# Swaps in a nanobody against a PIN domain protein

The target is a PIN domain-containing protein from Bacteroidota.

Target sequence: MGFKNIFLDTNILVDIVANRLPFSKNVILIFDYCERHKIKMYSSSHSIATMHYIAKRVVDEKELRSIIEDLLDTISIIAVTESILKKSLKSSHKDFEDAIQIITAQSINTMDCIITRDLKDFKFSEISVFTPDEFLNIITK

Starting nanobody, numbered sequentially rather than by an antibody scheme: QLQLVESGGGLVQAGGSMRLSCAASRNVDIFSMGWHRQAPGKQRELVAKILIDKTKYADSVKGRFTISRDNTKNTVYLQMNSLKVEDTAVYYCAARVFETNRLYWGQGTQVTVSS

This is the structural model for those sequences.
Amino acid sequence: MGFKNIFLDTNILVDIVANRLPFSKNVILIFDYCERHKIKMYSSSHSIATMHYIAKRVVDEKELRSIIEDLLDTISIIAVTESILKKSLKSSHKDFEDAIQIITAQSINTMDCIITRDLKDFKFSEISVFTPDEFLNIITK
Amino acid sequence: QLQLVESGGGLVQAGGSMRLSCAASRNVDIFSMGWHRQAPGKQRELVAKILIDKTKYADSVKGRFTISRDNTKNTVYLQMNSLKVEDTAVYYCAARVFETNRLYWGQGTQVTVSS
């Protein structure tokens, strides 16, 4: 299985930033594998803003911005555009935020998969969706 | 409590080379590790860092400095070549640890580049 581009959902970013064990361990392994094998990691501008909003309740602002700086040096961010929002509104996805993430990931036509802990939320995604555990199992065979 | 143990530093002539080392006091999962510097009267600035296996350098040191790490140890190295007087500063090791998600700092080591 040749992965070249993967999309990280918001909960994956929160797992790293808020150090949500045991989930953060698997995300560390994914980051290491992707860097070693030249797999490009993406997320959305929406995910960064949402992660900051969630994490600021438990992480000091100065420290949180330092973490985000490191993260932005590691992953590529896809801007959520007006076109993406309009497509999200017209989609069959039940949750608007999930629709935004799926449509954003699809805007990169070479996107291979979405990584999320919430598979149910991505049930109707045309792009393959894996949990961190599932992705690790596939790539470490 | 995690501590960063620095070694290296000292006096070197312009055009010379120097290697700094920094080791974490215990085996931890590190998100980023690298070096910052603070010249007299200036703010502390990033020099180089490793984020897992990706490197980033300040523009002022690109092509002259190389950051590397020992994957079997939580140790990072900074090889500094073609040193300039402007590189004179206190160099601080920094590491972000996944377990605490905090940025830890070494106590700093003086690098002095003489003409």

All structures and binding outcomes here come from computation, and none has been measured.

## I52L+R102K

Q: What happens when the binder's Ile52 (CDR2) becomes leucine and its Arg102 (CDR3) becomes lysine?

A: Predicted affinity increases, and this variant becomes the reference, the design on which further swaps are made and judged. The starting nanobody cannot be placed reliably on the target. Now Leu52 rests against target Glu35 and Thr74, while Lys102 only grazes target Glu63. Leucine looks the likelier contributor, but this variant cannot separate the two.

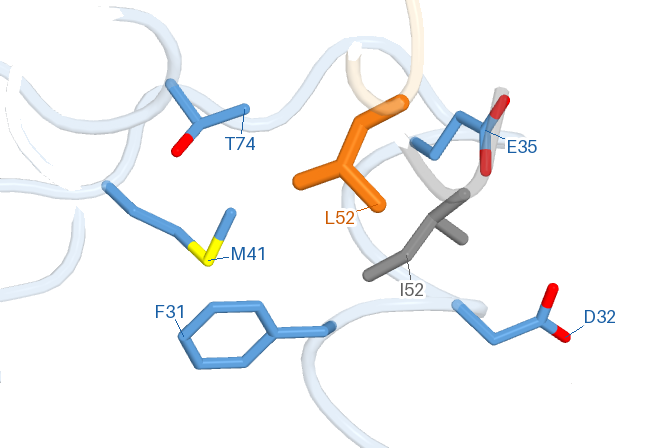
I52L near target Phe31, Glu35 and Thr74, with the old side chain gray, the new one orange and target residues blue. These views use one predicted model apiece and draw its polar contacts as dashes; the discussion ignores those that don't recur across predictions.

## N101G+L103V

Q: How does the binder fare with glycine for Asn101 and valine for Leu103, both in CDR3?

A: It is a poorer predicted binder, so the reference stays. Asn101 hydrogen-bonds to the backbone of target Ile16 and Val17 and touches Ile67, and the Leu103 backbone bonds to target Glu63. The variant has no dependable docked structure, and either swap could be responsible.

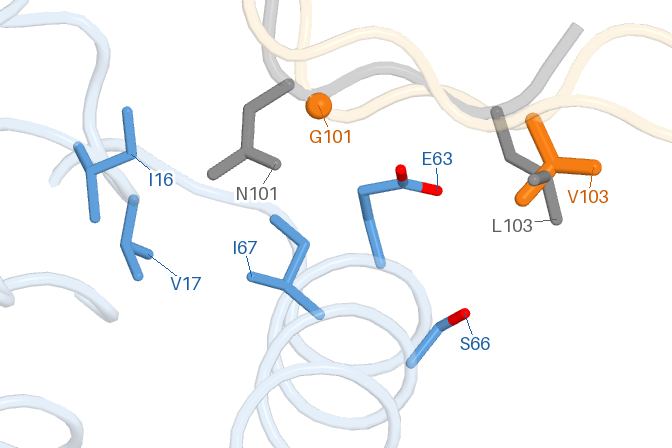
N101G+L103V with target Ile16, Val17, Glu63 and Ile67.

## L51V

Q: What follows from shortening the binder's Leu51, in CDR2, to valine?

A: The variant is expected to be a stronger binder and becomes the reference. Leucine lies against target Asp70 and Asp73, and valine keeps both while adding Thr74. Nearby, binder Asp53 gains a salt bridge to target Lys38, and binder Lys54 loses a hydrogen bond to the backbone of target Thr74. The smaller side chain may let the loop settle more favorably.

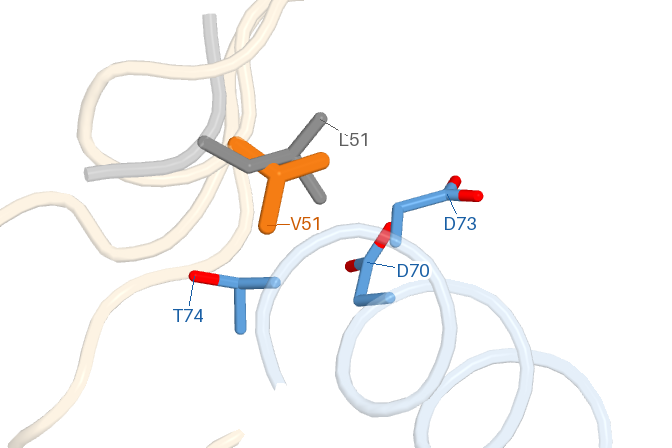
L51V beside target Asp70, Asp73 and Thr74.

## L103H

Q: What does histidine do in place of the binder's Leu103?

A: The swap is predicted to be severely damaging and is dropped. Leu103 reaches target Glu63 only through its backbone, which histidine shares, yet the variant's placement becomes uncertain. The contacts do not explain this, though leucine may help support the shape of CDR3.

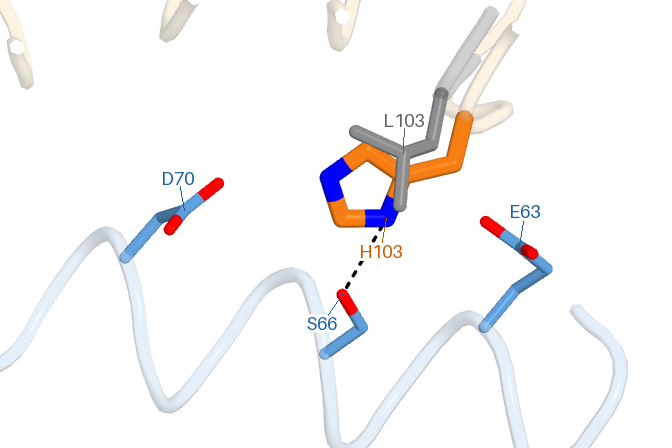
L103H with target Glu63, Ser66 and Asp70.

## R96Q

Q: What is the effect of changing the binder's Arg96, in CDR3, to glutamine?

A: Predicted affinity decreases, and arginine stays. Arg96 forms salt bridges with target Glu63 and Asp70, hydrogen-bonds to Ser66, and lies along Ser66 and Ile67. Neutral glutamine keeps the hydrogen bond and the Ile67 contact but neither salt bridge, which probably accounts for the loss.

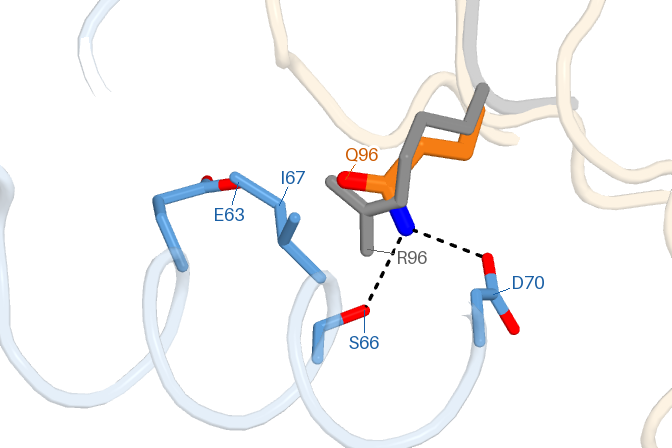
R96Q among target Glu63, Ser66, Ile67 and Asp70.

## R96P

Q: How does proline fare at the binder's position 96?

A: This variant is expected to be a much weaker binder and is set aside. No reliable complex emerges. Proline cannot supply arginine's salt bridges or its hydrogen bond to target Ser66, and its ring may also distort the backbone at the base of CDR3.

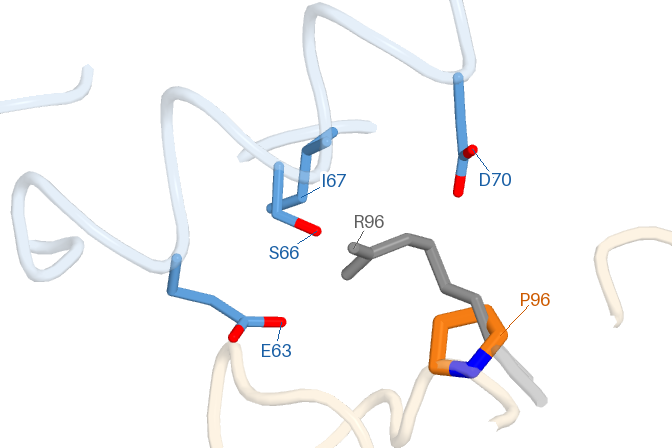
R96P laid onto the reference's pose, with target Glu63, Ser66, Ile67 and Asp70.

## V51Q

Q: What happens when glutamine replaces the binder's Val51?

A: Predicted affinity decreases sharply, so valine remains. Valine fits against target Asp70, Asp73 and Thr74, whereas the variant finds no convincing position on the target. Both leucine and valine allow docking, which suggests that this spot prefers a nonpolar side chain despite its polar neighbors.

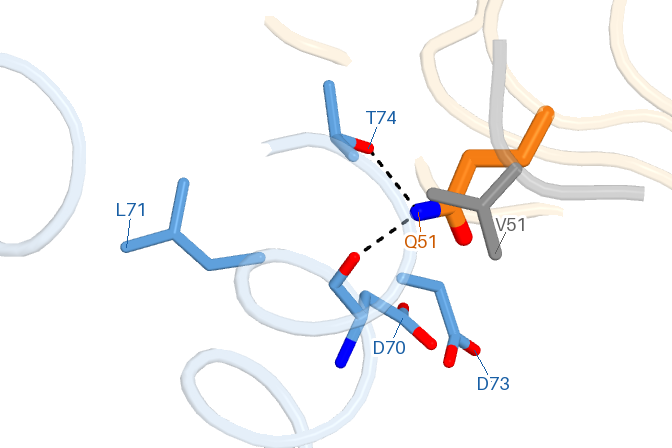
V51Q near target Asp70, Leu71, Asp73 and Thr74.

## F31Q

Q: What comes of swapping the binder's Phe31, in CDR1, for glutamine?

A: The result is a far poorer predicted binder, and the reference stands. The binder's ring nestles among the target's own Phe31, Asp70, Leu71 and Thr74. With glutamine the binding mode is unresolved, plausibly because a flexible amide covers this largely hydrophobic patch poorly.

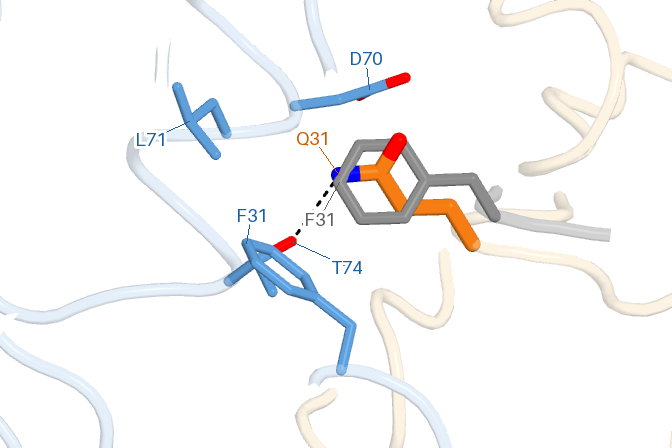
Binder swap F31Q facing target Phe31, Asp70, Leu71 and Thr74.

## D29R

Q: What does a charge reversal, aspartate to arginine, do at the binder's position 29 in CDR1?

A: It is predicted to be advantageous and joins the reference. Asp29 has no consistent partner, and Arg29 only brushes target Ile28 and Leu29. The backbone hydrogen bond from binder Leu103 to target Glu63 disappears. These contacts hardly explain the gain, but positive charge may better complement an acidic target surface.

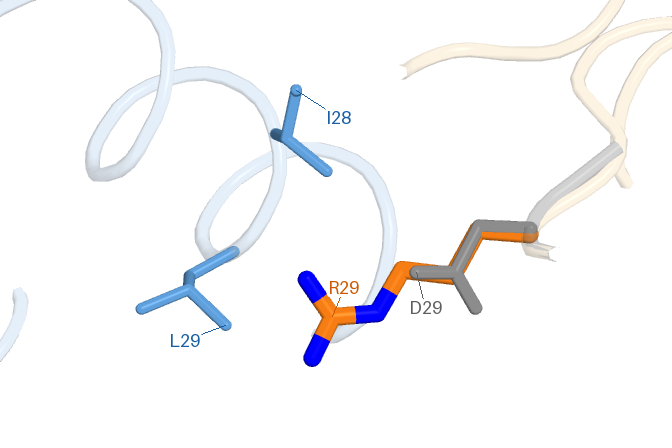
D29R next to target Ile28 and Leu29.

## K56N+R96N

Q: How does the binder respond to asparagine at both Lys56 (CDR2) and Arg96?

A: It is expected to be a far weaker binder, and neither swap is kept. In the reference, Lys56 pairs with target Asp73, while Arg96 pairs with target Asp70 and contacts Ser66 and Ile67. The variant cannot be docked with confidence. Removing both positive charges is a likely cause, though each swap's share is unknown.

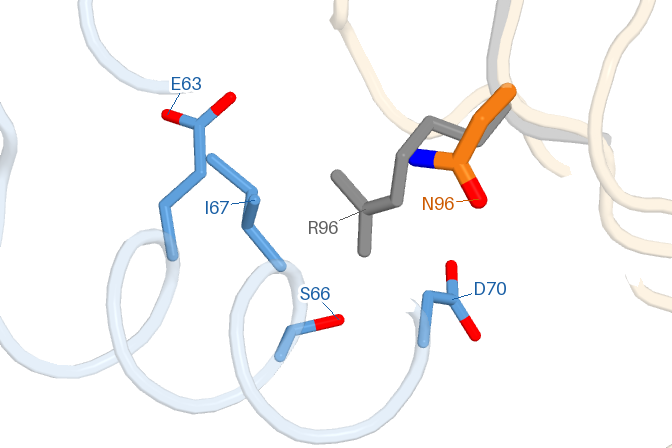
R96N laid onto the reference's pose, beside target Glu63, Ser66, Ile67 and Asp70.

## S32K

Q: What happens when the binder's Ser32, in CDR1, becomes lysine?

A: The swap is predicted to be highly damaging, so serine stays. Serine hydrogen-bonds to target Asp70, whereas lysine merely leans on that residue without forming a salt bridge. Lysine may be too long to bring its charge to so close a partner. An opposite charge nearby does not guarantee an ion pair.

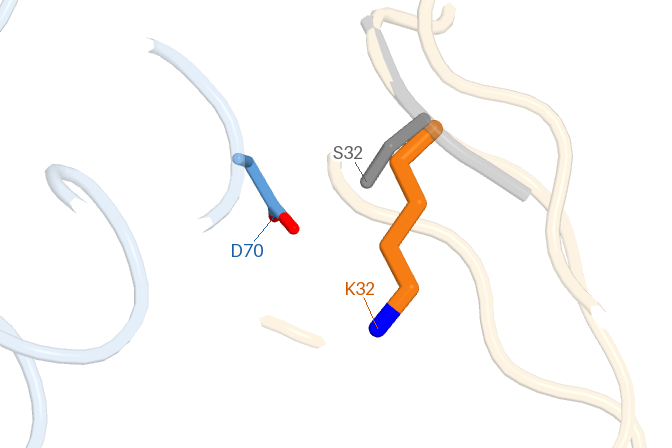
S32K beside target Asp70.

## R96H

Q: How does histidine compare with arginine at the binder's position 96?

A: It gives a much poorer predicted binder and is not adopted. Histidine still touches target Ser66 and Ile67 and hydrogen-bonds to Ser66, but the Asp70 salt bridge becomes a hydrogen bond. Elsewhere, binder Asp53 gains a backbone hydrogen bond to target Glu35, and binder Asn101 loses its bond to target Ile16. Histidine is shorter and mostly neutral, so this result, like those for the other replacements, suggests a need for arginine's charge and reach.

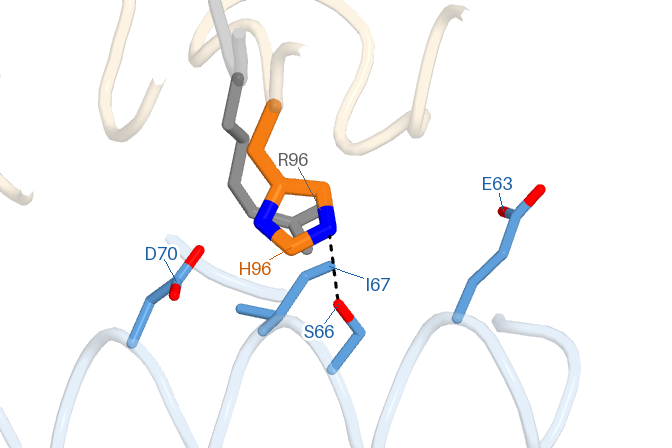
R96H among target Glu63, Ser66, Ile67 and Asp70.

## L52I

Q: What is the effect of isoleucine in place of the binder's Leu52?

A: Predicted affinity decreases steeply, and leucine is retained. Both isomers contact target Glu35 and Thr74, but only leucine reaches target Phe31. Branching farther from the backbone seems to suit this surface. This variant isolates one half of I52L+R102K and shows that Leu52 matters in the current reference.

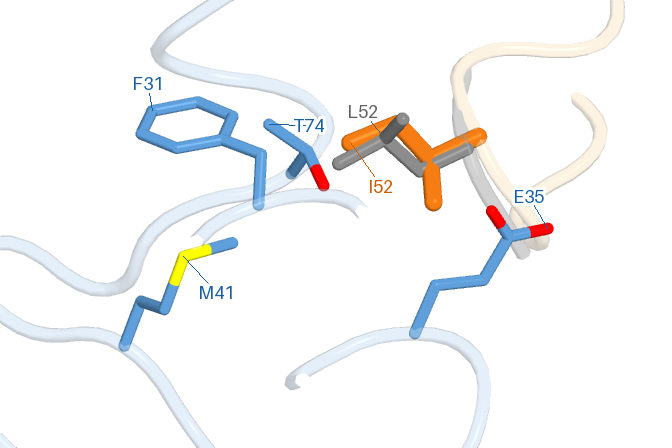
L52I with target Phe31, Glu35, Met41 and Thr74.

## N101M

Q: What follows when the binder's Asn101 becomes methionine?

A: The variant is a better predicted binder and takes over as the reference. Methionine gives up asparagine's hydrogen bonds to the backbone of target Ile16 and Val17, and lies against Ile16 and Ile67. Covering these hydrophobic residues may be worth more than hydrogen bonds that must compete with water.

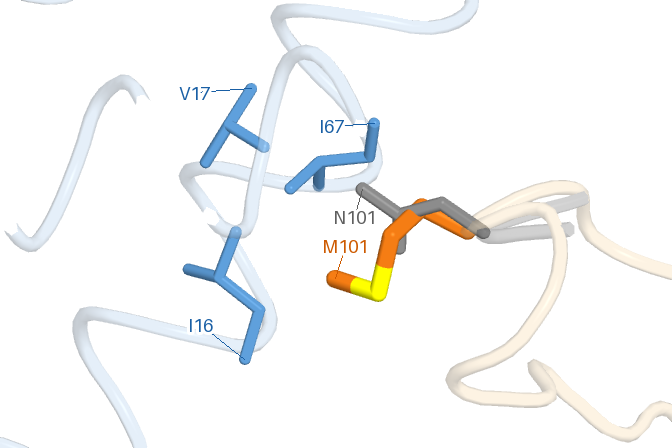
N101M near target Ile16, Val17 and Ile67.

## F31Q+K56R

Q: How does the binder fare with glutamine for Phe31 and arginine for Lys56?

A: It is expected to be a weaker binder, and the reference is unchanged. Gln31 trades the ring's broad packing for a hydrogen bond to target Thr74, while Arg56 preserves the salt bridge to target Asp73. Binder Lys49 loses its hold on target Asp73, as does binder Leu52 on target Phe31, although binder Arg29 and Lys54 gain contact with target Asp32 and Asp73, respectively. The earlier F31Q result points to the missing ring. The milder loss here cannot be credited to K56R, because the reference also differs.

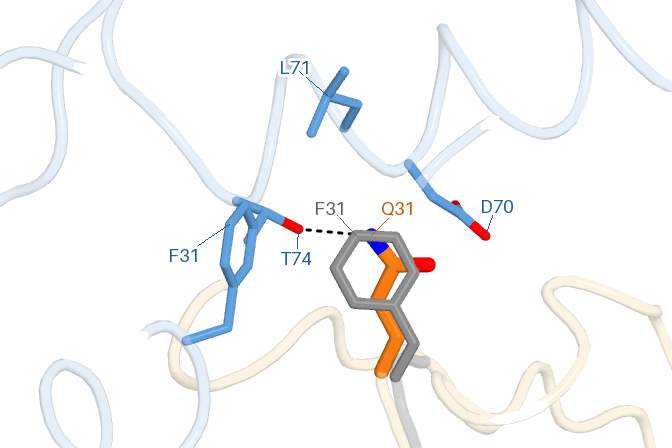
Binder swap F31Q with target Phe31, Asp70, Leu71 and Thr74.

## F98L

Q: What does leucine do in place of the binder's Phe98, in CDR3?

A: Predicted affinity increases, and the swap is carried forward. Leucine keeps contact with target Ile28 and Phe31 but no longer reaches Ile16. Binder Val51 gains a backbone hydrogen bond to target Thr74, and binder Glu99 meets target Ile28. Meanwhile, binder Val51, Leu52 and Asp53 part from target Asp73, Thr74 and Lys38, respectively. A smaller side chain may let the whole interface reseat, though no single contact explains the gain.

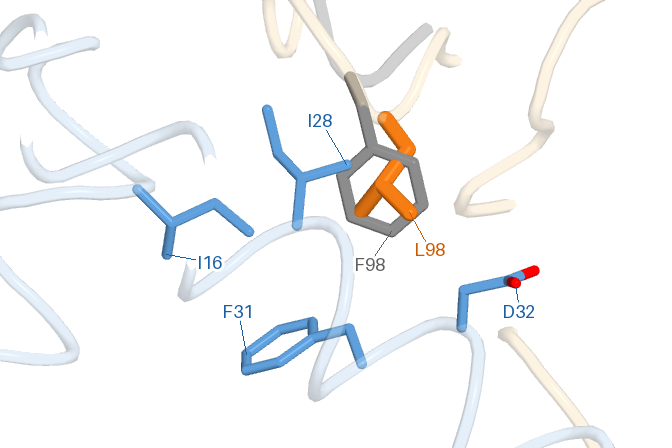
F98L against target Ile16, Ile28, Phe31 and Asp32.

## S32A+K54R

Q: What happens with alanine for the binder's Ser32 and arginine for its Lys54, in CDR2?

A: The pair is predicted to be tolerated, with essentially no change, and the reference stays. Alanine touches target Asp70 without serine's hydrogen bond, and arginine rests on target Thr74 as lysine does. Unless the swaps offset each other, small size seems to matter more than hydrogen bonding at position 32, which also fits S32K.

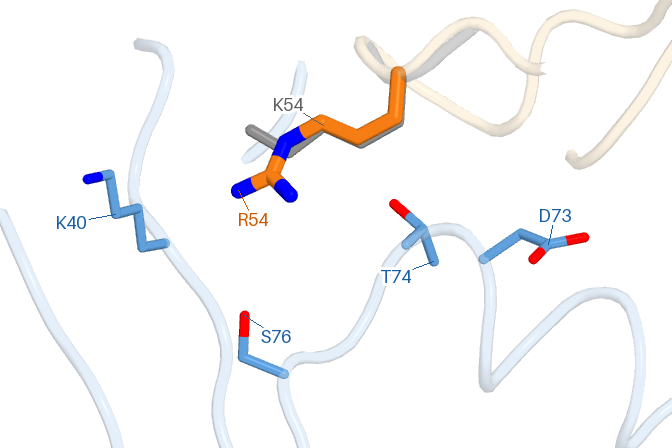
K54R near target Lys40, Asp73, Thr74 and Ser76.

## K56E

Q: What does a charge reversal, lysine to glutamate, do at the binder's position 56?

A: It is predicted to be strongly damaging and is discarded. The salt bridge to target Asp73 gives way to a negative charge close to target Glu69 and Asp73, so repulsion is the likely cause. Binder Val51 also shifts from target Thr74 to Asp73, and binder Lys49 loses its packing against that aspartate. New contacts, including a salt bridge from binder Arg29 to target Asp32, do not compensate.

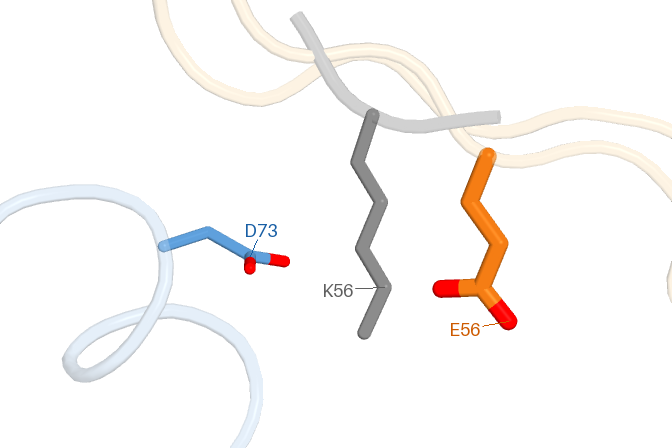
K56E beside target Asp73.

## D29R+L51V+I52L+F98L+N101M+R102K

The best design overall is the reference established by F98L. It is a far better predicted binder than the start, and its interface is modelled with confidence.

Final sequence: QLQLVESGGGLVQAGGSMRLSCAASRNVRIFSMGWHRQAPGKQRELVAKIVLDKTKYADSVKGRFTISRDNTKNTVYLQMNSLKVEDTAVYYCAARVLETMKLYWGQGTQVTVSS

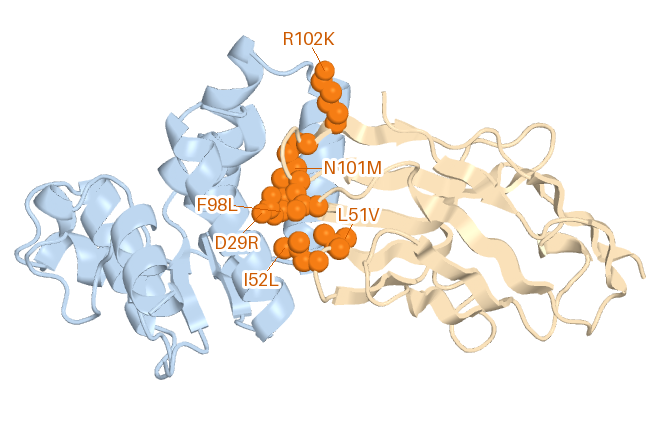
The whole final complex, with the target pale blue, the binder pale orange and side chains that differ from the start as orange spheres.

The predictions favor a binder that brings well-placed positive charge to the target's acidic helix. Binder Arg96 pairs with target Glu63 and Asp70, and binder Lys56 with target Asp73. Binder Lys49 also bridges to both aspartates, and framework Arg69 and Lys73 to target Glu35, although no swap tests these three. Arginine is preferred to aspartate at binder position 29, beside target Asp32.

They also favor nonpolar side chains of the right shape. Binder Phe31 covers the patch around target Phe31 and Leu71, compact Val51 fits against target Asp70 and Thr74, and Leu52 and Leu98 both reach target Phe31. Binder Met101 covers target Ile16 and Ile67. Binder position 32 appears best kept small.

In the binder, the predictions argue against an acid at 56, neutral replacements for Arg96, glutamine at 31 or 51, lysine at 32, isoleucine at 52 and histidine at 103.